# Swapping side chains on a nanobody against a DUF4258 protein

The target is a bacterial DUF4258 domain-containing protein, or possibly one domain of it: MHSHRFDRPIRITAHARNRMIERGIDEILLQDLIETGEVRHKDDRRLWIAKCYPQRNDNLVCAAAALESALVIKTLMHHFSWEKKP

The starting binder is a 125-residue nanobody: EVQLVESGGGLVEAGGSLRLSCVASGLTFDTFILAWFRQVPGQEREFVSHIRWRSRKTYYADSVKGRFTISRDNAKNAMYLQMNELKPDDTAVYYCAAGRAGRRNLTSPSAYDFWGQGTQVTVSS

Folding the sequences together gives this model.
Amino acid sequence: MHSHRFDRPIRITAHARNRMIERGIDEILLQDLIETGEVRHKDDRRLWIAKCYPQRNDNLVCAAAALESALVIKTLMHHFSWEKKP
Amino acid sequence: EVQLVESGGGLVEAGGSLRLSCVASGLTFDTFILAWFRQVPGQEREFVSHIRWRSRKTYYADSVKGRFTISRDNAKNAMYLQMNELKPDDTAVYYCAAGRAGRRNLTSPSAYDFWGQGTQVTVSS
């Protein structure tokens, strides 16, 4: 897998693959999430990518990732919300 | 602390060449997109060129294609702009910029999070 958006290979951790199986997220959906999702940075290296998939009932779908020599997908979340409370 | 410092600006005759440098500190280059912008007083910053860190793919504004070359030196944490066949219309303050990965519309100033102080380039006719 390769990301044009992030200009590097995509590497999926064993933990993230387990979350993908549990939550019905395949590599096609993950590729689309990475290339087209909304990105928010925690810092220079860590980020979240989230997107709504209208056919799913567990939106948003979100990947937590790190920028290394690859884009490392650390985990996948569902029922994700960007909203933060005061 | 992220800092971008431009150098290499100056006065040059039309048809001449200059090489701009941008040295960065406090950032990991492999996580950023680097770009050059320029600005004439009273106008918005204009996109000049950007370079991808890993692939080294480059993109240029039409007004500078074939005359300007963007490059980088990982060992020095530096980016360069070689400007050949300079024209009076190239007169501007040139800015180095860095944007976090995954930003869209990389020709827009809004895609870039960190900026240098600028270096003046003046091309006399």

The site includes two target loops. One runs through His4, Arg5, Phe6, Asp7 and Arg8, and the other holds Asp43, Asp44 and Arg45. The target's strands contribute Val39, His41 and Leu67, and a helix adds Thr36. Numbering is sequential along each chain and follows no antibody scheme.

The nanobody meets this surface with its three binding loops, CDR1, CDR2 and CDR3. Each design makes one or two swaps in the best binder so far, called the reference, and is compared with it. All structures and binding changes here are computed, with nothing measured in the lab.

## 1. What do T31S and R54I do?

In the starting binder, Thr31 of CDR1 rests on target Leu67. Arg54 of CDR2 lies against the target's Asp7 and Arg8 and hydrogen-bonds to its Asp7 and Ser69. The pair is predicted to weaken binding sharply, so the start remains the reference.

The variant cannot be placed reliably on the target, which leaves no contacts to show which swap is responsible.

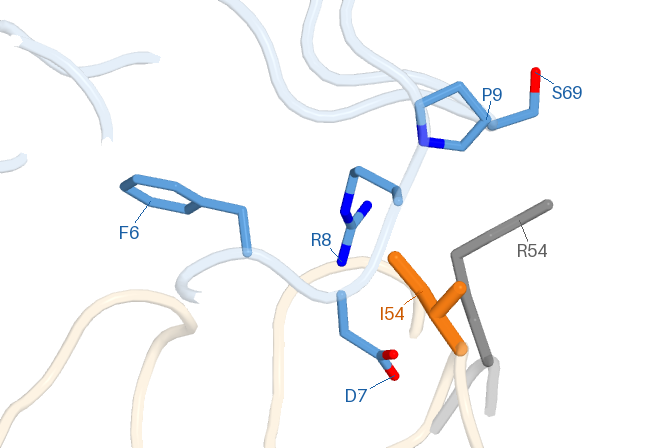
R54I, laid onto the reference pose near target Phe6, Asp7, Arg8 and Ser69, with the old side chain gray, the new one orange and target residues blue. The close-ups each come from a single predicted structure, whose polar contacts are dashed; a bond that most other predictions lack is treated as absent in the text.

## 2. How does A101L fare?

Ala101 in CDR3 touches target Phe6 and Leu67, and its backbone hydrogen-bonds to target His41. Leucine here is predicted to strengthen binding, and this design becomes the reference.

Leu101 keeps the same partners and the backbone bond. Its larger hydrocarbon side chain probably covers this hydrophobic patch more fully than alanine's methyl group can.

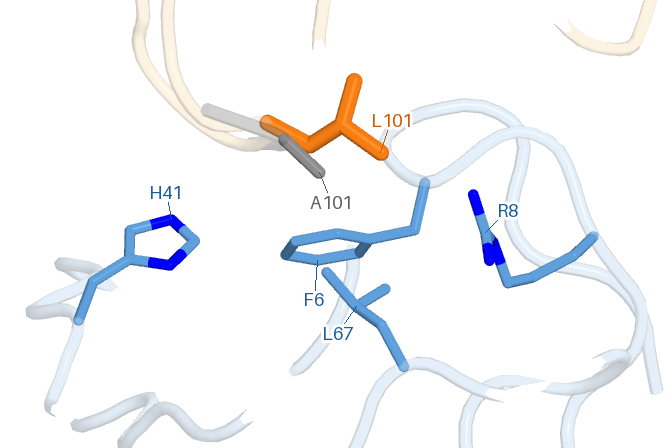
A101L among target Phe6, Arg8, His41 and Leu67.

## 3. What follows from R54S and R104L?

The reference's Arg54 sits near target Arg8 and hydrogen-bonds to the backbone of target Ser69. Arg104 in CDR3 likewise sits near target Arg5 and bonds to the backbone of target Thr36. Predicted binding weakens, and neither swap is kept.

Ser54 makes a backbone bond to target Asp7, while Leu104 only grazes target Arg5 and Glu35. The arginines' lost contacts may outweigh both the relief from like charges and a new salt bridge between binder Asp30 and target Arg45.

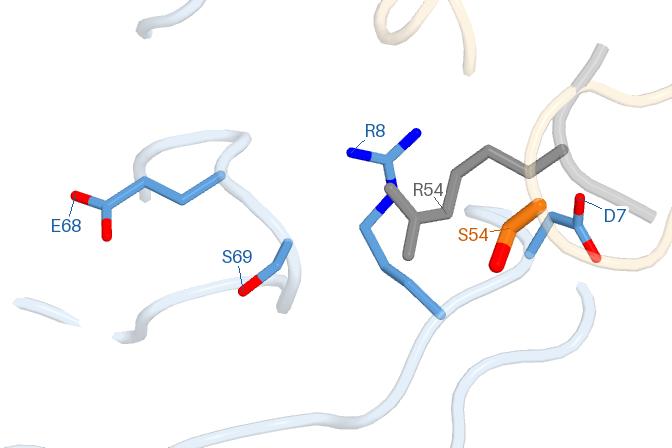
R54S beside target Asp7, Arg8, Glu68 and Ser69.

## 4. What is the effect of T28V?

Thr28 in CDR1 just brushes target Arg45. Swapping it for valine leaves predicted binding about the same, and the reference stands.

Val28 is no more engaged than threonine was. In this pose, trading a hydroxyl for a methyl seems to matter little at the edge of the interface.

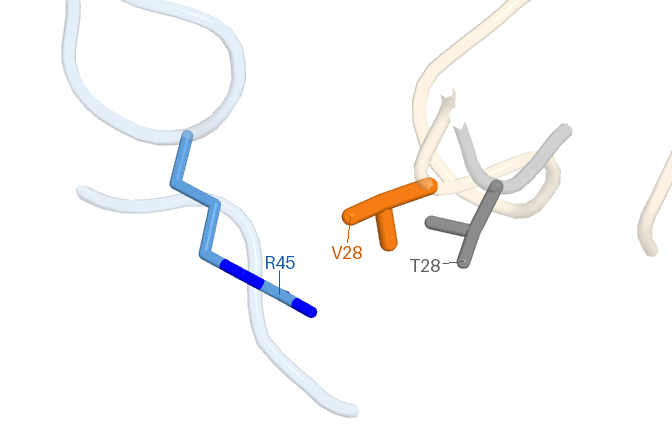
T28V next to target Arg45.

## 5. How do D30F and R100K play out?

The binder's Asp30 hydrogen-bonds through its backbone to target Arg8. Arg100 in CDR3 leans on target His41 and forms a salt bridge with target Asp44. These swaps are predicted to weaken binding and are dropped.

Phe30 keeps the backbone bond and reaches target Glu68. Lys100 still meets His41 but loses the salt bridge despite its positive charge. Arginine's reach and broad guanidinium group may matter, though neither swap is tested alone.

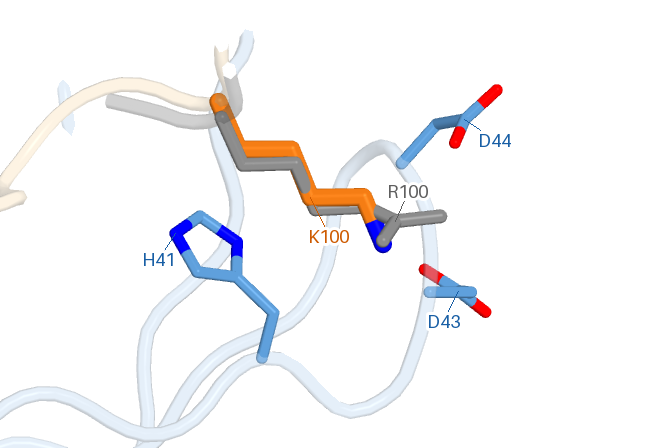
R100K with target His41, Asp43 and Asp44.

## 6. What happens with T28V and W53P?

The binder's Thr28 still only skims target Arg45, and Trp53 in CDR2 has no consistent contact. Together the swaps are predicted to strengthen binding greatly, and both join Leu101 in the new reference.

Pro53 settles against target Asp7. Val28 now nestles against target Asp44 and Arg45, with a backbone bond to Asp44, and binder Arg100 gains a bond to the backbone of target Asp43. Bonds to target Ser69 and Thr36 disappear. Since T28V alone changed little, the gain appears to need W53P. Replacing a bulky ring with rigid proline may reseat the nanobody closer to the target's Asp44 loop.

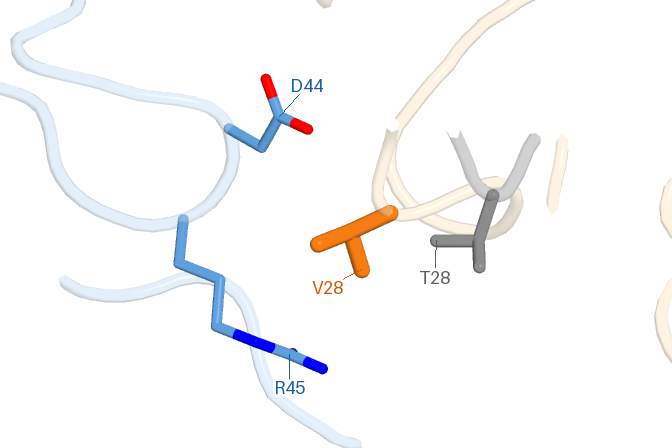
T28V with target Asp44 and Arg45.

## 7. What comes of F32W and R56W?

Phe32 in CDR1 presses against target Asp44, while Arg56 in CDR2 hardly reaches target Asp7. Modelled binding is much weaker with the two tryptophans, so the reference holds.

Each makes only a glancing contact with its partner. The binder's Val28 and Thr31 also lose their hydrogen bonds to Asp44, suggesting that a bulkier ring at position 32 may disturb the fit of CDR1.

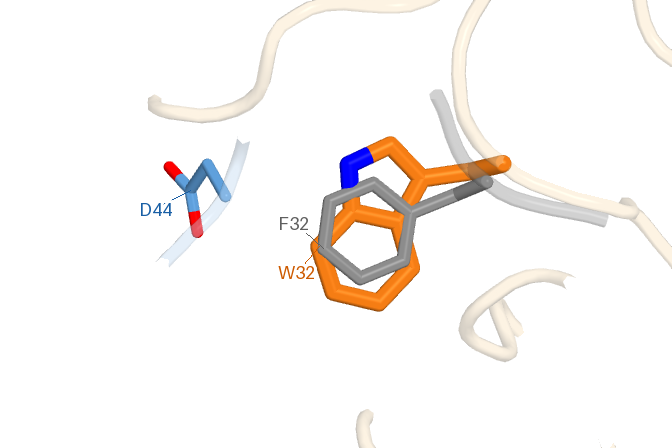
F32W beside target Asp44.

## 8. Where do R52G and R54I lead?

In CDR2, Arg52 lies against target Asp7. Arg54 bonds to that aspartate through its backbone and touches target Arg8 and Ser69. The prediction is a large loss of binding, and the design is set aside.

No dependable pose emerges. Glycine removes a positive side chain beside Asp7 and could loosen the loop, but that explanation is conjecture.

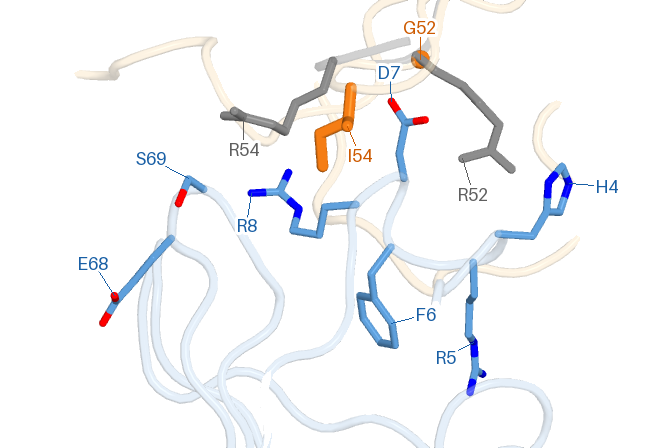
R54I and R52G, laid onto the reference pose near target His4 through Arg8, Glu68 and Ser69.

## 9. What do V28Q and L101T do?

The binder's Val28 contacts target Asp44 and Arg45, and its Leu101 sits on target Phe6 with a backbone bond to target His41. This pair is predicted to weaken binding severely and is not carried forward.

The modelled complex is too uncertain to read. Both swaps put polar groups where hydrocarbon side chains fitted, so either could be costly.

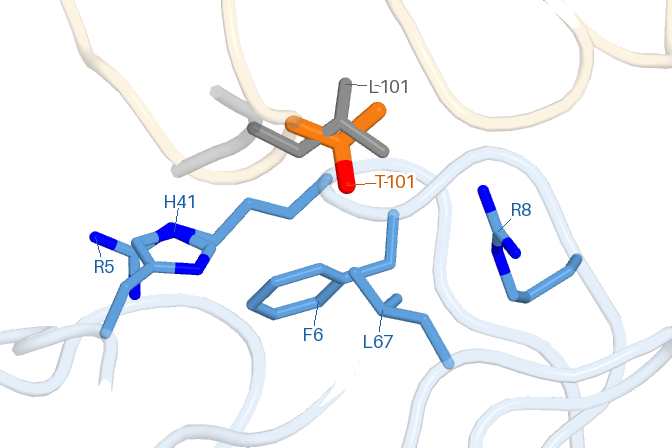
L101T among target Arg5, Phe6, Arg8, His41 and Leu67.

## 10. How do D30G and L101G fare?

The binder's Asp30 makes a backbone bond to target Arg8, and its Leu101 covers target Phe6. With glycine at both positions, predicted binding falls steeply, and the reference is unchanged.

The nanobody finds no convincing position. Glycine can still form backbone bonds, so likelier causes are an uncovered Phe6, floppier loops or both.

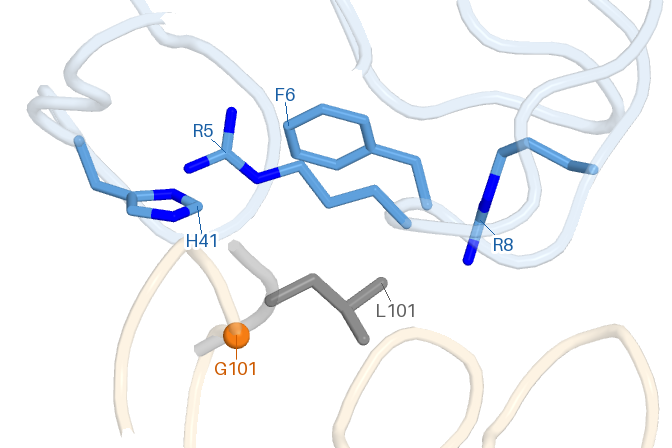
L101G, laid onto the reference pose near target Arg5, Phe6, Arg8 and His41.

## 11. What is the effect of F32Y and R52K?

The binder's Phe32 rests on target Asp44, and its Arg52 on target Asp7. Predicted binding is essentially level, so the reference stays.

Tyr32 and Lys52 preserve those contacts and add hydrogen bonds to Asp44 and the backbone of target His4, respectively. Binder Arg104 regains its bond to target Thr36, but binder Arg100 loses some contact with target Asp43 and Asp44. Gains and losses may simply cancel.

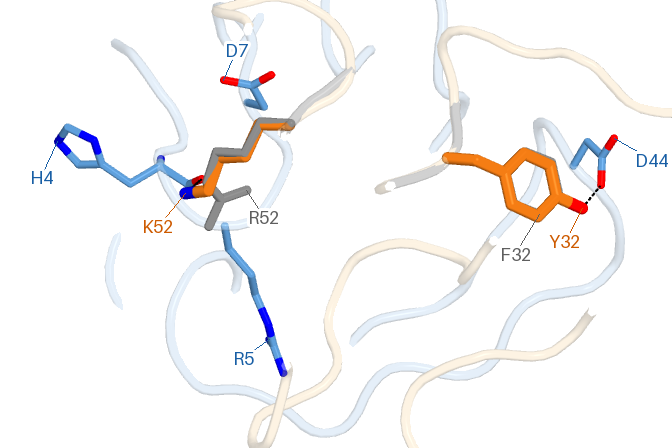
R52K and F32Y with target His4, Arg5, Asp7 and Asp44.

## 12. What follows from R100S and R104P?

The reference's Arg100 stretches across target His41, Asp43 and Asp44, bonding to the Asp43 backbone and pairing with the charge of Asp44. Its Arg104 only grazes target Thr36. The swaps are predicted to weaken binding greatly and are discarded.

Ser100 retains only the His41 contact, and Pro104 has no lasting partner. Losing the hold on the acidic loop is the likely cause, although proline could also distort CDR3.

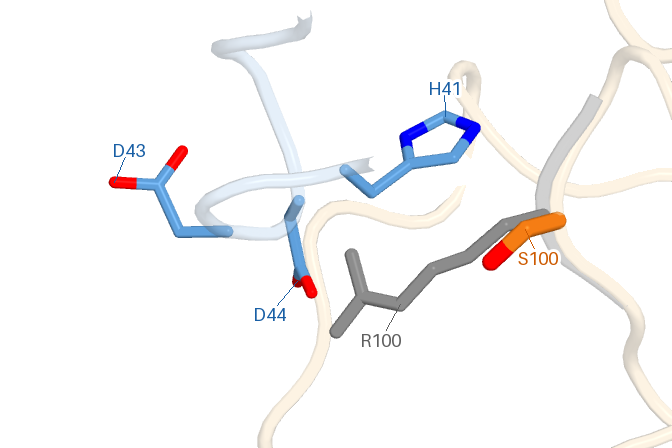
R100S with target His41, Asp43 and Asp44.

## 13. What happens with P53N and R54L?

The binder's Pro53 touches target Asp7, while its Arg54 bonds to Asp7 and lies against target Arg8 and Ser69. Computed binding is far weaker, and neither swap stays.

Locally the fit looks reasonable: Asn53 hydrogen-bonds to Arg8, and Leu54 keeps the backbone bond while resting on Asp7 and Arg8. But the binder's Val28 and Thr31 lose their bonds to target Asp44. That fits the idea that Pro53 helps seat CDR1.

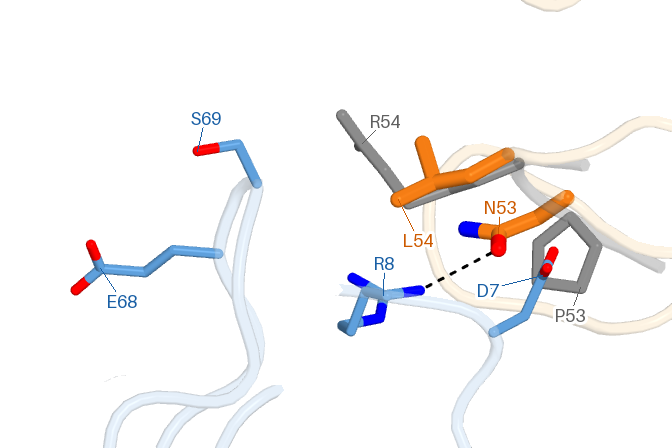
R54L and P53N near target Asp7, Arg8, Glu68 and Ser69.

## 14. What comes of R54I and R56M?

The binder's Arg54 bonds to target Asp7 but holds its positive charge close to target Arg8. Its Arg56 makes only slight contact with Asp7. This pair is predicted to strengthen binding, and both swaps enter the reference.

Ile54 keeps the backbone bond and fits against Asp7 and Arg8, while Met56 remains peripheral. Shedding positive charge near Arg8 plausibly helps, though the credit cannot be divided. R54I also appeared in designs 1 and 8, so those losses probably reflect its companion swaps or the surrounding sequence.

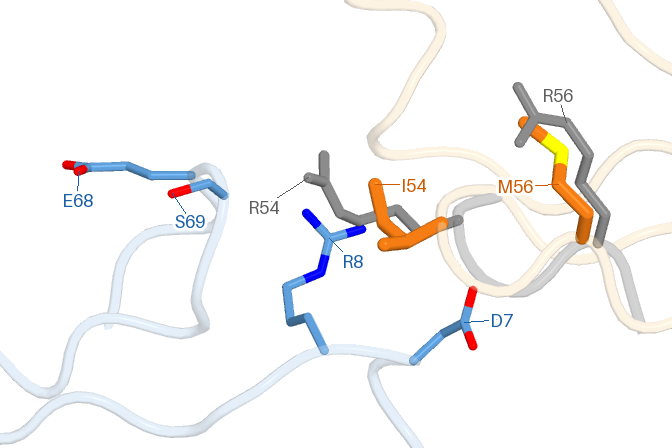
R54I and R56M near target Asp7, Arg8, Glu68 and Ser69.

## 15. How do I54L and R100D play out?

The reference's Ile54 lies on target Asp7 and Arg8, and its Arg100 spans target His41, Asp43 and Asp44. A large drop in predicted binding leaves the reference in place.

There is no trustworthy pose to inspect. Aspartate at position 100 would face two target aspartates, making repulsion a likely cause, though leucine's different branching may contribute.

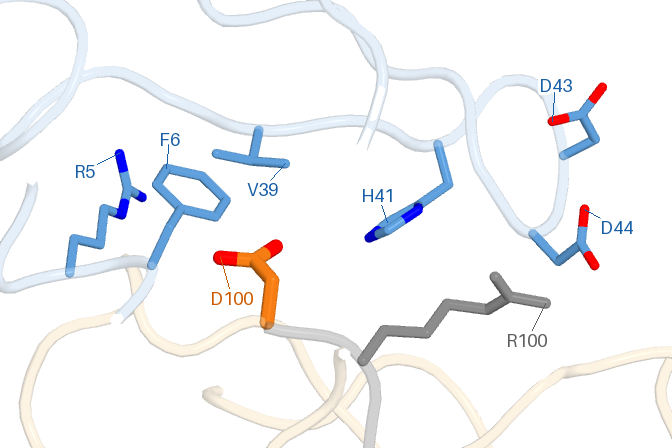
R100D with target residues including Val39, His41, Asp43 and Asp44.

## 16. Where do R100G and G102N lead?

In CDR3, Arg100 forms the salt bridge to target Asp44, and Gly102 makes a backbone bond to target Arg5. The design is predicted to weaken binding sharply and is dropped.

Its placement is unresolved. Glycine cannot replace arginine's contacts, and asparagine might crowd a spot where the backbone approaches the target closely.

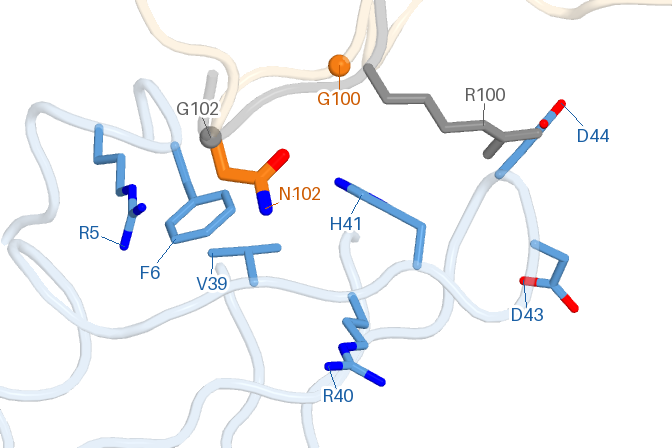
G102N and R100G, laid onto the reference pose near target Arg5, Phe6, Val39, His41, Asp43 and Asp44.

## 17. What do V28S and G102S do?

The binder's Val28 sits against target Asp44 and Arg45, and its Gly102 bonds to target Arg5. Predicted binding is much weaker with two serines, so the reference is retained.

Again there are no reliable contacts to explain the result. Position 102 may lack room for even a small side chain, but the loss of valine's packing could also be responsible.

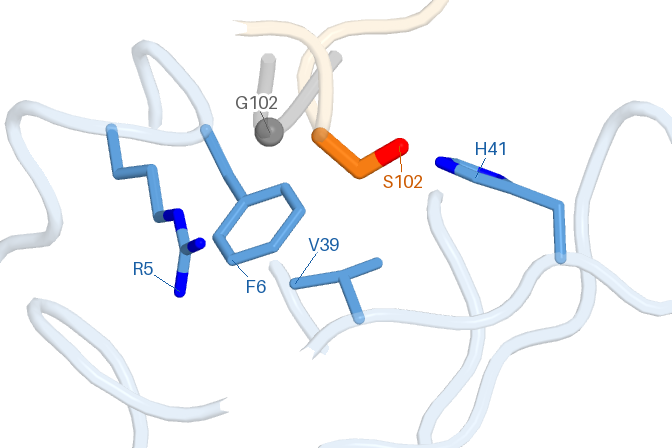
G102S, laid onto the reference pose near target Arg5, Phe6, Val39 and His41.

## What does this target want from a binder?

The best overall is design 14, which carries T28V, W53P, R54I, R56M and A101L: EVQLVESGGGLVEAGGSLRLSCVASGLVFDTFILAWFRQVPGQEREFVSHIRPISMKTYYADSVKGRFTISRDNAKNAMYLQMNELKPDDTAVYYCAAGRLGRRNLTSPSAYDFWGQGTQVTVSS

It is predicted to bind far more strongly than the starting nanobody, and its interface is modelled with confidence.

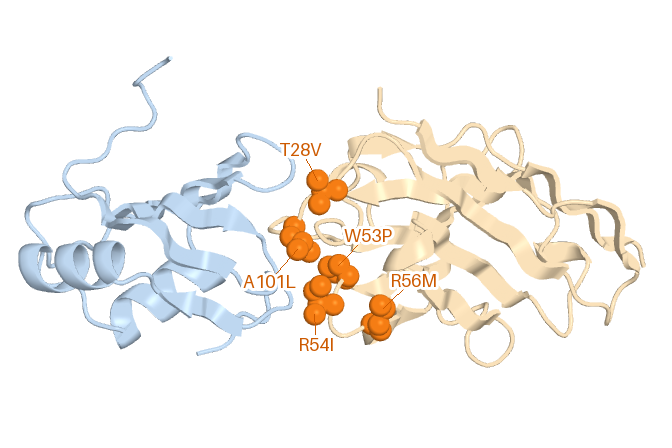
The whole final complex, with the target pale blue, the binder pale orange and side chains that differ from the start as orange spheres.

In CDR3, the predictions favor arginine at 100 to span the target's His41, Asp43 and Asp44, and leucine at 101 to cover its Phe6. A101L is the only swap that improves predicted binding when tested alone. Glycine at 102 appears to suit the close approach to target Arg5.

In CDR2, the favored arrangement surrounds target Asp7 with a positive side chain at 52, proline at 53 and a hydrogen-bonding serine at 55. Uncharged Ile54 and Met56 are favored as a pair. In CDR1, Val28, Thr31 and Phe32 gather around target Asp44, while the backbone of Asp30 holds target Arg8. Tyrosine at 32 and lysine at 52 are tolerated together.

The predictions argue against replacing the binder's Arg100 or Pro53, putting glycine at 52, using glycine or threonine at 101, adding a side chain at 102, or enlarging 32 to tryptophan. Each of these warnings comes from paired swaps, so the blame on any single residue remains an inference.